Substitutions in a minibinder against a gamma-butyrobetaine hydroxylase-like domain

The target was the gamma-butyrobetaine hydroxylase-like N-terminal domain-containing protein from Nitrosomonadaceae.

Target sequence: MQVKTISSNIPNGTLEILWNDGKRQLFTHAFLRTRCQCAHCKSYRLQGKATDVVSPQLRISGIHPAGMYGVQFIFNDGHDRGIYPWTYLRDLAP

Starting sequence of the 73-residue minibinder: SFFNLSAAAQRFGDRFHEIVQRAEEEGKSREVLEREKEEAIREMKESGLSDEEIEKAAEFFDFLIDDFEAAQS

Structure prediction before any mutation:
Amino acid sequence: MQVKTISSNIPNGTLEILWNDGKRQLFTHAFLRTRCQCAHCKSYRLQGKATDVVSPQLRISGIHPAGMYGVQFIFNDGHDRGIYPWTYLRDLAP
Amino acid sequence: SFFNLSAAAQRFGDRFHEIVQRAEEEGKSREVLEREKEEAIREMKESGLSDEEIEKAAEFFDFLIDDFEAAQS
């Protein structure tokens, strides 16, 4: 299980992942933001403070490898701590 | 960009990510997470993973620990 391509469509706020086995996933940038697994976001969910409502205008502003183990998405609201392991992304359902 | 990571290396990465995900609920300190990182690295070496996979795992683990500690303050 390996990622073949990651394609971001900034005007539409979507991100496509194509996997080597032919699986294709399409996410909105906003959806990915709601699924951030950083410690701050995890703590918010544990405290019942997390919201599922995120601006549909939120955009990924950066995509960086996370030491081969996943990908970091940087969002234009300043949130930059989210690393998404590849297996986590593979198992996400929009 | 994308990466070619062995299945074994990915499993070690996922395991440590899960450890950090549970750390707040389990009351773990940074010191405990650093020990668990050292143990994970030792196991990866014993499992025969490549030097690159181990080096990148250590960087990934450090990021996760740093992120956890920052959220506690």

All structures and outcomes below were computed predictions, and none was tested by experiment.

1. The mutant Phe3His/Glu24Gln/Glu25Ala altered the binder's N-terminal loop and helix 1. Phe3 had rested against target Met68, Glu24 had hydrogen-bonded to target Ser43, and Glu25 had contacted target Leu46. The change decreased predicted affinity relative to the starting sequence, which remained the working design. Gln24 bonded instead to the backbone of target Ala39, while His3 and Ala25 only grazed the target. Their smaller side chains may have cost useful packing, although the effects were not separated.

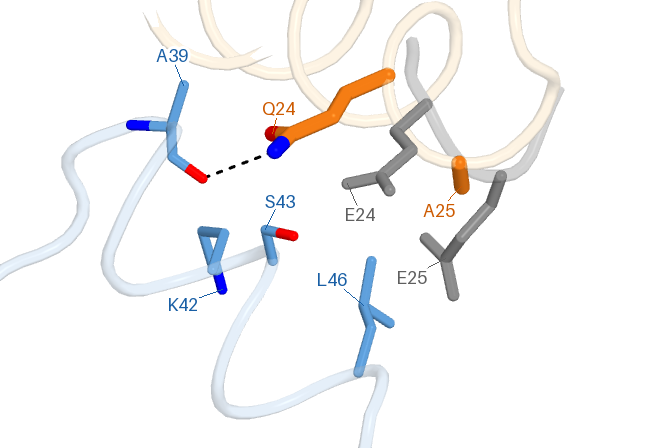
Glu24Gln and Glu25Ala near target Ala39, Lys42, Ser43 and Leu46, with old side chains gray, new ones orange and target residues blue. Only one of the repeated predictions is pictured each time, with dashes for its possible hydrogen bonds; the description keeps to bonds found in a majority of the models.

2. Gln21Glu/Glu53Tyr/Phe63Leu spanned binder helices 1 and 3. Gln21 had hydrogen-bonded to the backbone of target Gln37, the Glu53 backbone had bonded to target Tyr69, and Phe63 had lain against target Ile83. Were these substitutions adopted, the target would be expected to be held far more weakly. The mutant could not be placed reliably on the target, so its contacts offered no explanation.

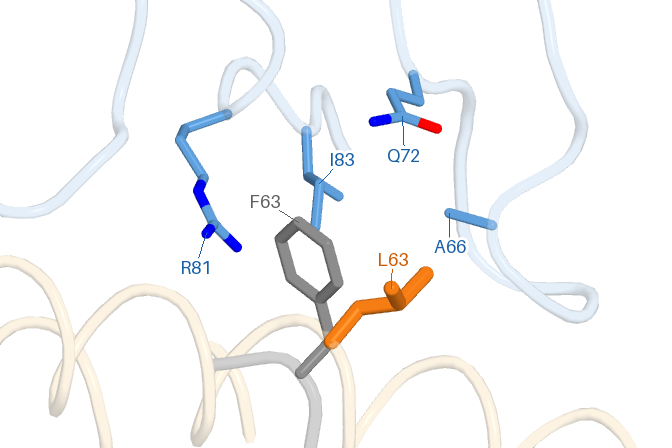
Phe63Leu with target Ala66, Gln72, Arg81 and Ile83.

3. Lys56His replaced a helix 3 lysine that had lain along target Gly67, Met68 and Tyr69. The mutant behaved in the prediction as a compromised binder, and its binding mode was uncertain. In this sequence context, the shorter, stiffer histidine may have followed the target surface less readily than lysine.

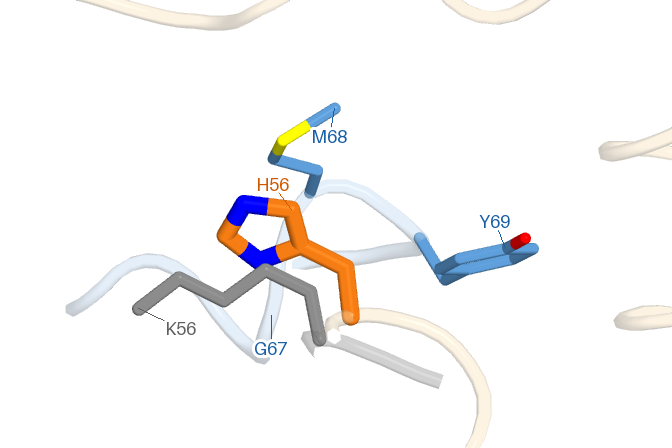
Lys56His beside target Gly67, Met68 and Tyr69.

4. Phe2Gln/Lys56Thr/Asp67Gln changed the binder's N-terminal loop and helix 3. Phe2 had contacted target Val3, and Lys56 the target stretch from Gly67 to Tyr69. Asp67 had touched target Cys38, hydrogen-bonded to the backbone of target Ala39 and formed a salt bridge with target Arg81. The main finding was a greatly weakened predicted interaction. No dependable complex emerged; loss of the aromatic ring or of either charge could have contributed.

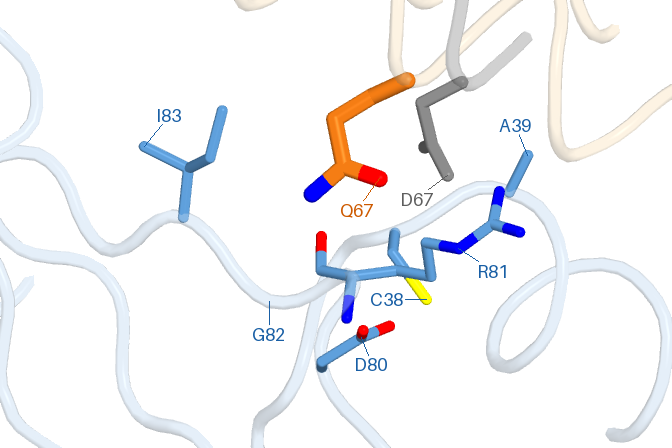
Asp67Gln among target residues including Cys38, Ala39 and Arg81.

5. Ala70Glu lay near the end of binder helix 3, where alanine had only brushed target Arg81. The substitution lowered the computed affinity for the target. Glu70 formed a salt bridge with Arg81, and binder His17 reached target Gln37, but binder Glu52 lost contact with target Met68. These contacts did not clearly explain the decline, and an added charge pair was evidently no guarantee of improvement.

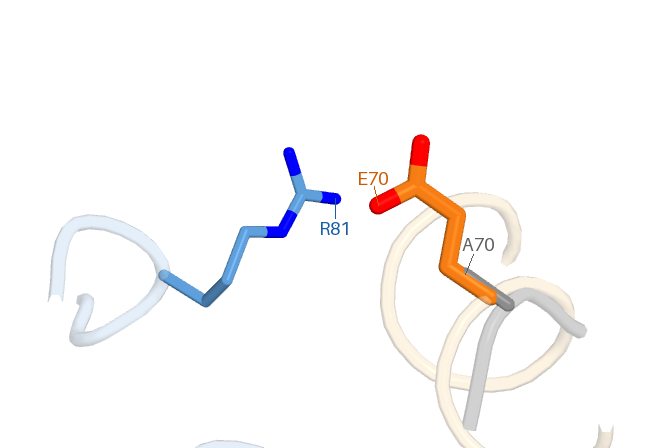
Ala70Glu and target Arg81.

6. Asp66Ser/Ala70Thr/Ala71Pro altered the same end of helix 3. Asp66 and Ala70 had been in marginal contact with target Arg81, and Ala71 had sat against target Ala39 and His40. With this set adopted, the modelled hold on the target would be much weaker. The bound arrangement was unresolved. Proline lacks the backbone amide hydrogen that a helix uses, and serine and threonine are poor helix formers, so the segment may have frayed.

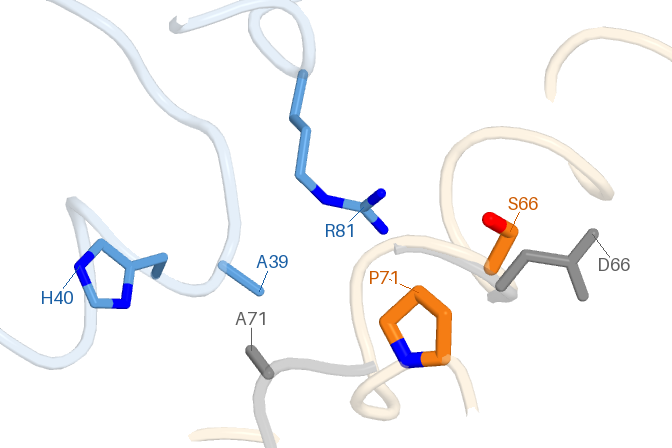
Ala71Pro and Asp66Ser, overlaid on the working design's pose, with target Ala39, His40 and Arg81.

7. Gln21Glu alone changed the helix 1 residue that had hydrogen-bonded to the backbone of target Gln37. This mutant was predicted to be a severely compromised binder, with no well-defined position on the target. Glutamate is similar to glutamine in shape but cannot donate a hydrogen bond, so the backbone contact probably required the amide. This substitution could by itself have accounted for the result of mutant 2.

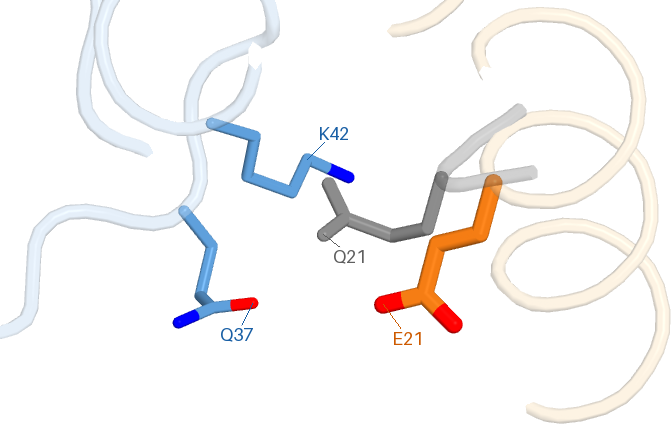
Gln21Glu near target Gln37 and Lys42.

8. Asp14Tyr/Ala57Glu/Asp67Gly affected binder helices 1 and 3. Asp14 had hydrogen-bonded to target Thr87, Ala57 had sat against target Tyr69, and Asp67 had engaged target Cys38, Ala39 and Arg81. The essential result was a much weaker computed interaction. No trustworthy contacts could be assigned. Plausible causes included crowding at positions 14 and 57 and removal of the carboxylate that had paired with Arg81.

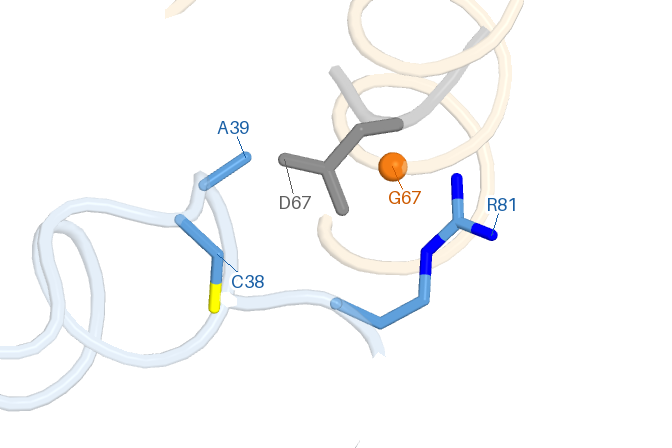
Asp67Gly with target Cys38, Ala39 and Arg81.

9. Lys56Gln/Asp67Glu/Ala71Val lay wholly in binder helix 3. Lys56 had contacted target Gly67 through Tyr69, Asp67 had paired with target Arg81, and Ala71 had met target Ala39 and His40. The change sharply decreased predicted affinity and left the binder's placement in doubt. Keeping a negative charge at position 67 was not enough in this combination; side-chain length may have mattered, as may either accompanying substitution.

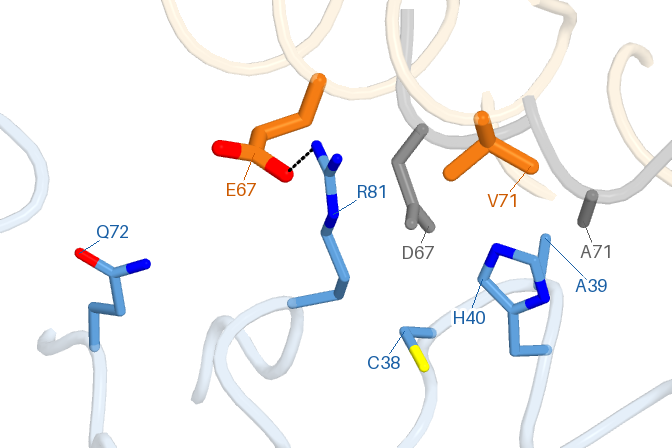
Asp67Glu and Ala71Val with target Cys38, Ala39, His40, Gln72 and Arg81.

10. Leu5Pro/His17Phe/Lys56His changed the binder's N-terminal loop, helix 1 and helix 3. Leu5 had contacted target Met68 and Tyr69, His17 target Pro85, and Lys56 target Gly67 through Tyr69. With these substitutions, the target was predicted to be held far more tightly, and the mutant became the working design. Pro5 and His56 kept their predecessors' contacts, Pro5 added a backbone hydrogen bond to target Gln2, and Phe17 covered target Gln37 as well as Pro85. Binder Phe2 reached target Ile63, while binder Asn4 met target Trp86 and traded its bond to Gln2 for one to the backbone of target Val3. Proline may have ordered the loop, and phenylalanine may have improved nonpolar packing. Because Lys56His alone had been unfavorable, the gain probably depended on one or both of its companions.

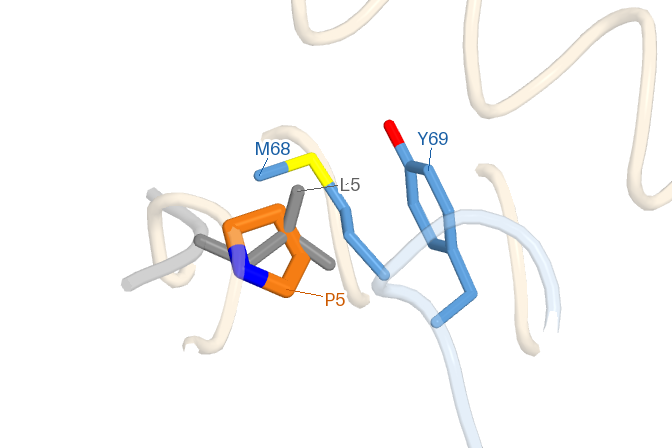
Leu5Pro beside target Met68 and Tyr69.

11. Ala9Leu/Phe17Asp/Gln21Arg altered helix 1 of the new working design. Ala9 had touched target Tyr69, Phe17 target Gln37 and Pro85, and Gln21 the backbone of target Gln37. The mutant was modelled as a much poorer binder, without a credible bound geometry. Aspartate would place a charge against the nonpolar ring of Pro85, and the larger residues at positions 9 and 21 might not have fitted.

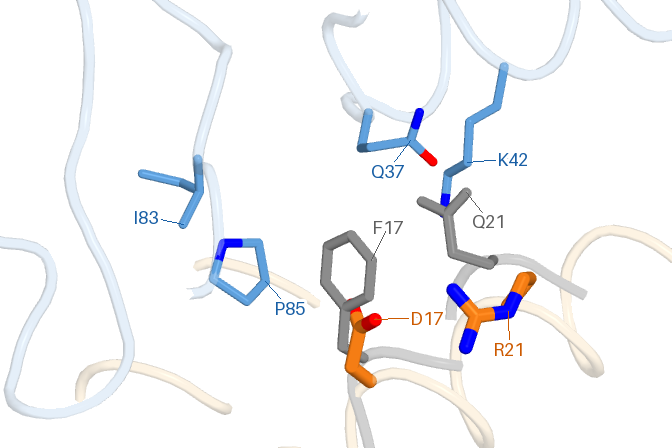
Phe17Asp and Gln21Arg with target Gln37, Lys42, Ile83 and Pro85.

12. Gln10Leu/Glu25Arg/Asp66Glu involved binder helices 1 and 3. Gln10 had hydrogen-bonded to the backbone of target Tyr69 and touched target Thr87, Glu25 had contacted target Leu46, and Asp66 had skimmed target Arg81. The central observation was a large weakening of the predicted interaction. The complex was too uncertain to inspect, but leucine could not supply the side-chain hydrogen bond, and Arg25 might have been repelled by nearby target Lys42.

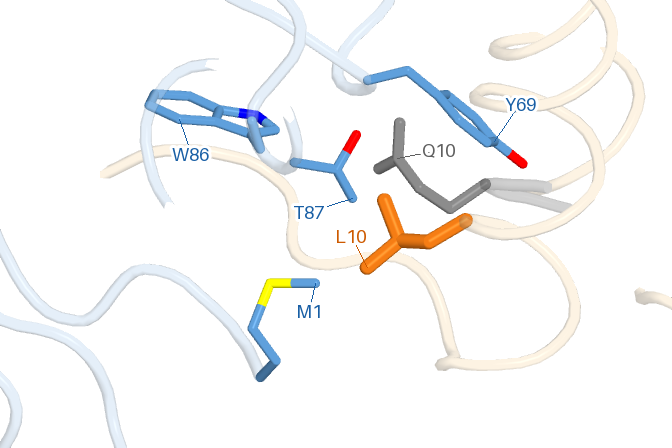
Gln10Leu with target Met1, Tyr69, Trp86 and Thr87.

13. Ala57Leu enlarged a helix 3 residue that had sat against target Tyr69. The substitution greatly reduced the binder's computed affinity. Leu57 made no persistent target contact. Although binder Phe3 gained target Trp86 and binder Gln21 gained target Lys42, binder Phe2 lost target Ile6, Ile63 and Val71. The added bulk may have shifted the N-terminal loop, drawing Phe2 away from that hydrophobic patch.

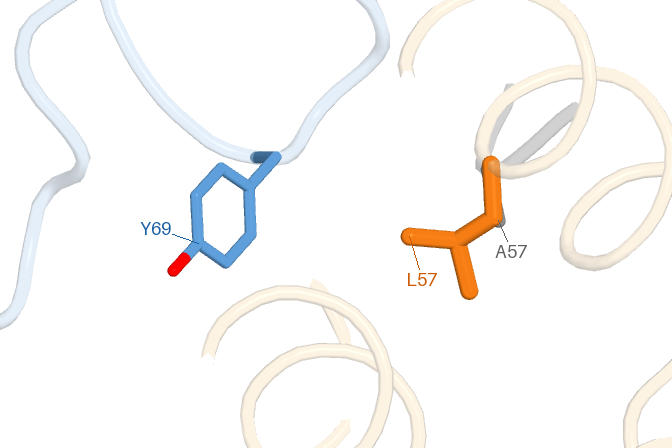
Ala57Leu and target Tyr69.

14. Phe63Leu, made alone, replaced a helix 3 ring that had contacted target Arg81 and Ile83. With leucine in place, the target was expected to be held more tightly, and the substitution joined the working design. Leu63 lay against target Ala66 and Ile83. Binder Leu64 also reached Ile83, binder Glu59 met target Gly67, and binder Asn4 bonded to the backbone of target Met1. A smaller hydrophobic side chain probably let the helix settle closer. In mutant 2, any such benefit may have been masked by Gln21Glu.

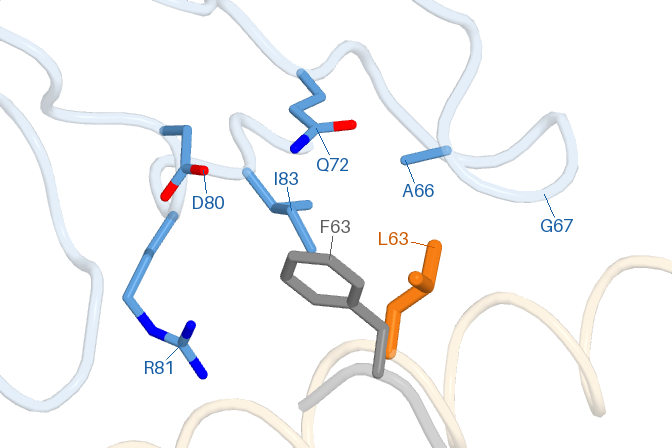
Phe63Leu among target residues including Ala66, Gly67, Arg81 and Ile83.

15. Ala57Leu was repeated in the working design that now carried Leu63, where Ala57 still touched target Tyr69. The mutant behaved computationally as a badly compromised binder. This time Leu57 retained the Tyr69 contact, yet binder Phe2 lost target Ile63, His64 and Val71. The disturbance of Phe2 in both backgrounds supported the inference that bulk at position 57 acted indirectly, through the N-terminal loop.

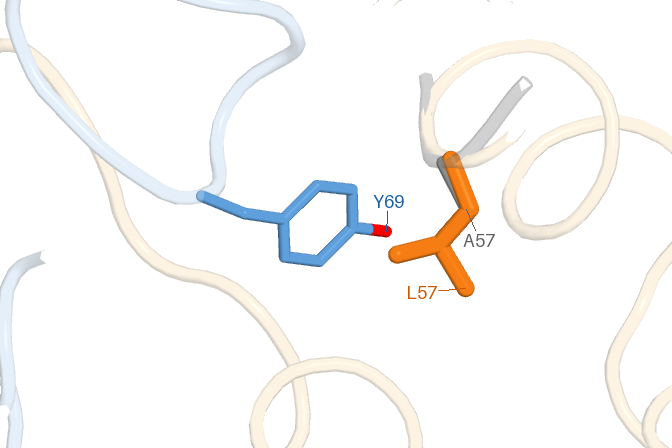
Ala57Leu shown with target Tyr69.

16. Ala9Gly/Glu24Val/Glu36Ala changed binder helices 1 and 2. Ala9 had contacted target Tyr69, Glu24 had hydrogen-bonded to target Ser43, and Glu36 had made no lasting target contact. The principal effect was a far weaker modelled interaction. Val24 lay against target Ala39, Lys42 and Ser43 without the hydrogen bond, and binder Glu25 gained a salt bridge to Lys42. However, Gly9 scarcely reached Tyr69, and binder Phe2 lost target Ile63 and His64. Glycine may have loosened the start of helix 1 and the adjoining loop, though its effect was not isolated.

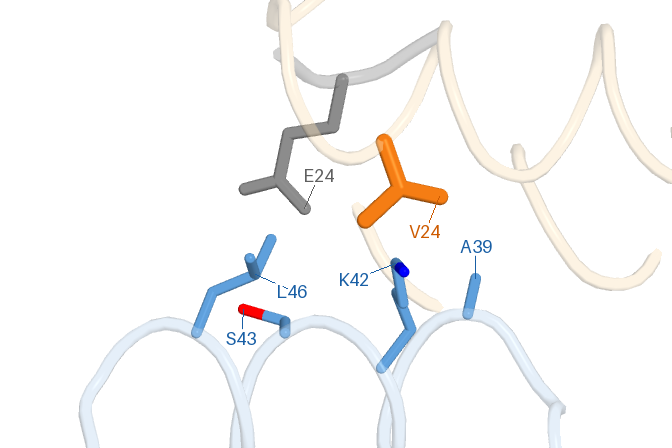
Glu24Val with target Ala39, Lys42, Ser43 and Leu46.

17. Asp14Leu/Glu24Val/Asp62Asn replaced acidic residues in binder helices 1 and 3. Asp14 and Glu24 had hydrogen-bonded to target Thr87 and Ser43, respectively, while Asp62 had no consistent target partner. The change decreased predicted affinity. Leu14 only brushed Thr87, and binder Gln10 moved its hydrogen bond from the backbone of target Tyr69 to that of target Met1. The Val24 packing and Glu25 salt bridge of mutant 16 recurred, but apparently did not compensate for the lost polar contacts.

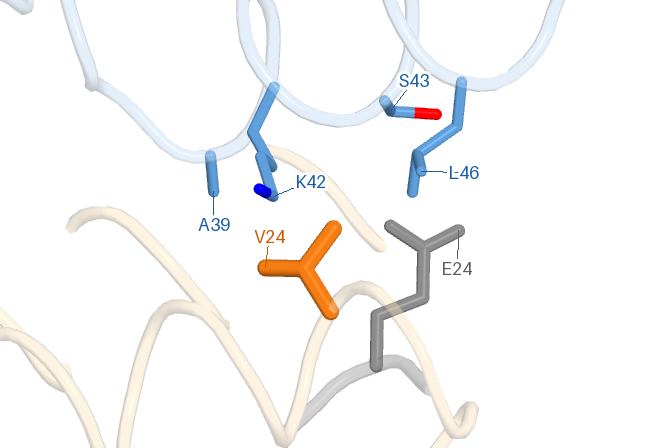
Glu24Val beside target Ala39, Lys42, Ser43 and Leu46.

18. Arg30Lys exchanged basic residues in binder helix 2, at a position without sustained target contact. Were it adopted, the target would be expected to be held about equally tightly, and the working design was left unchanged. Lys30 likewise stayed clear of the target, which probably explained the neutral result, although binder Asn4 lost its bond to the backbone of target Met1.

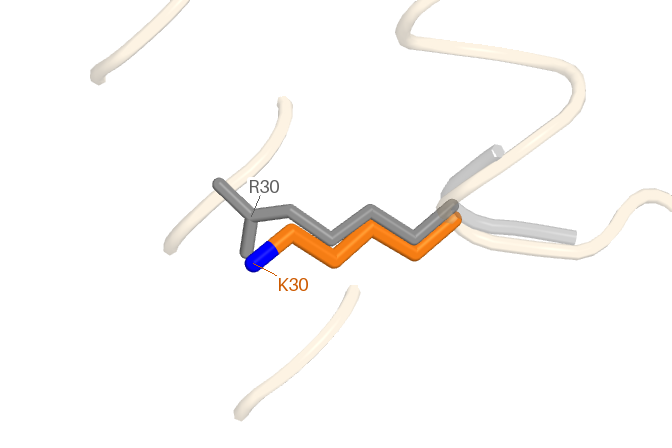
Arg30Lys, with no target residue near enough to be drawn.

The best design overall was mutant 14, which carried Leu5Pro/His17Phe/Lys56His/Phe63Leu. It was predicted to bind far better than the starting design, and its interface was modelled with confidence.

Final sequence: SFFNPSAAAQRFGDRFFEIVQRAEEEGKSREVLEREKEEAIREMKESGLSDEEIEHAAEFFDLLIDDFEAAQS

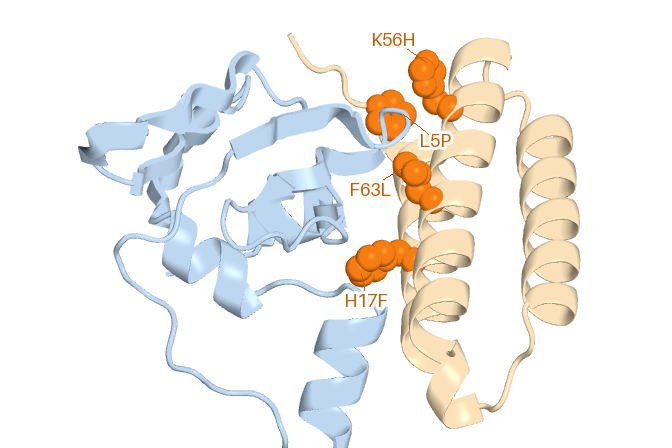
The whole final complex, with the target pale blue, the binder pale orange and side chains that differ from the start as orange spheres.

Taken together, the predictions favored a binder that surrounded target Met68 and Tyr69 with closely fitting residues: Pro5, Ala9, His56, Ala57 and Phe60. The evidence for small size was clearest at position 57, where leucine was strongly unfavorable in both backgrounds. The favored N-terminal loop placed aromatic Phe2 on the target patch that included Ile6, Ile63, Val71 and Trp86. Nonpolar side chains also suited the rest of this face, with binder Phe17 on target Pro85 and binder Phe60, Leu63 and Leu64 around target Ile83. Leucine was preferred to phenylalanine at position 63 in a direct comparison, whereas Pro5, Phe17 and His56 were supported only as a set.

Around this packing, the predictions favored keeping the binder's polar contacts: Gln21 with the backbone of target Gln37, Gln10 with the backbone of target Tyr69, Asp14 with target Thr87, Glu24 with target Ser43, and Asp67 with target Ala39 and Arg81. Of these, only Gln21 was tested alone. Single substitutions argued against glutamate at positions 21 and 70, bulk at position 57, and His56 without its companions. Combined mutants argued more tentatively against replacing Asp67, putting a charge at position 17, trading hydrogen bonds for hydrophobic contact, or introducing glycine or proline into the interface helices.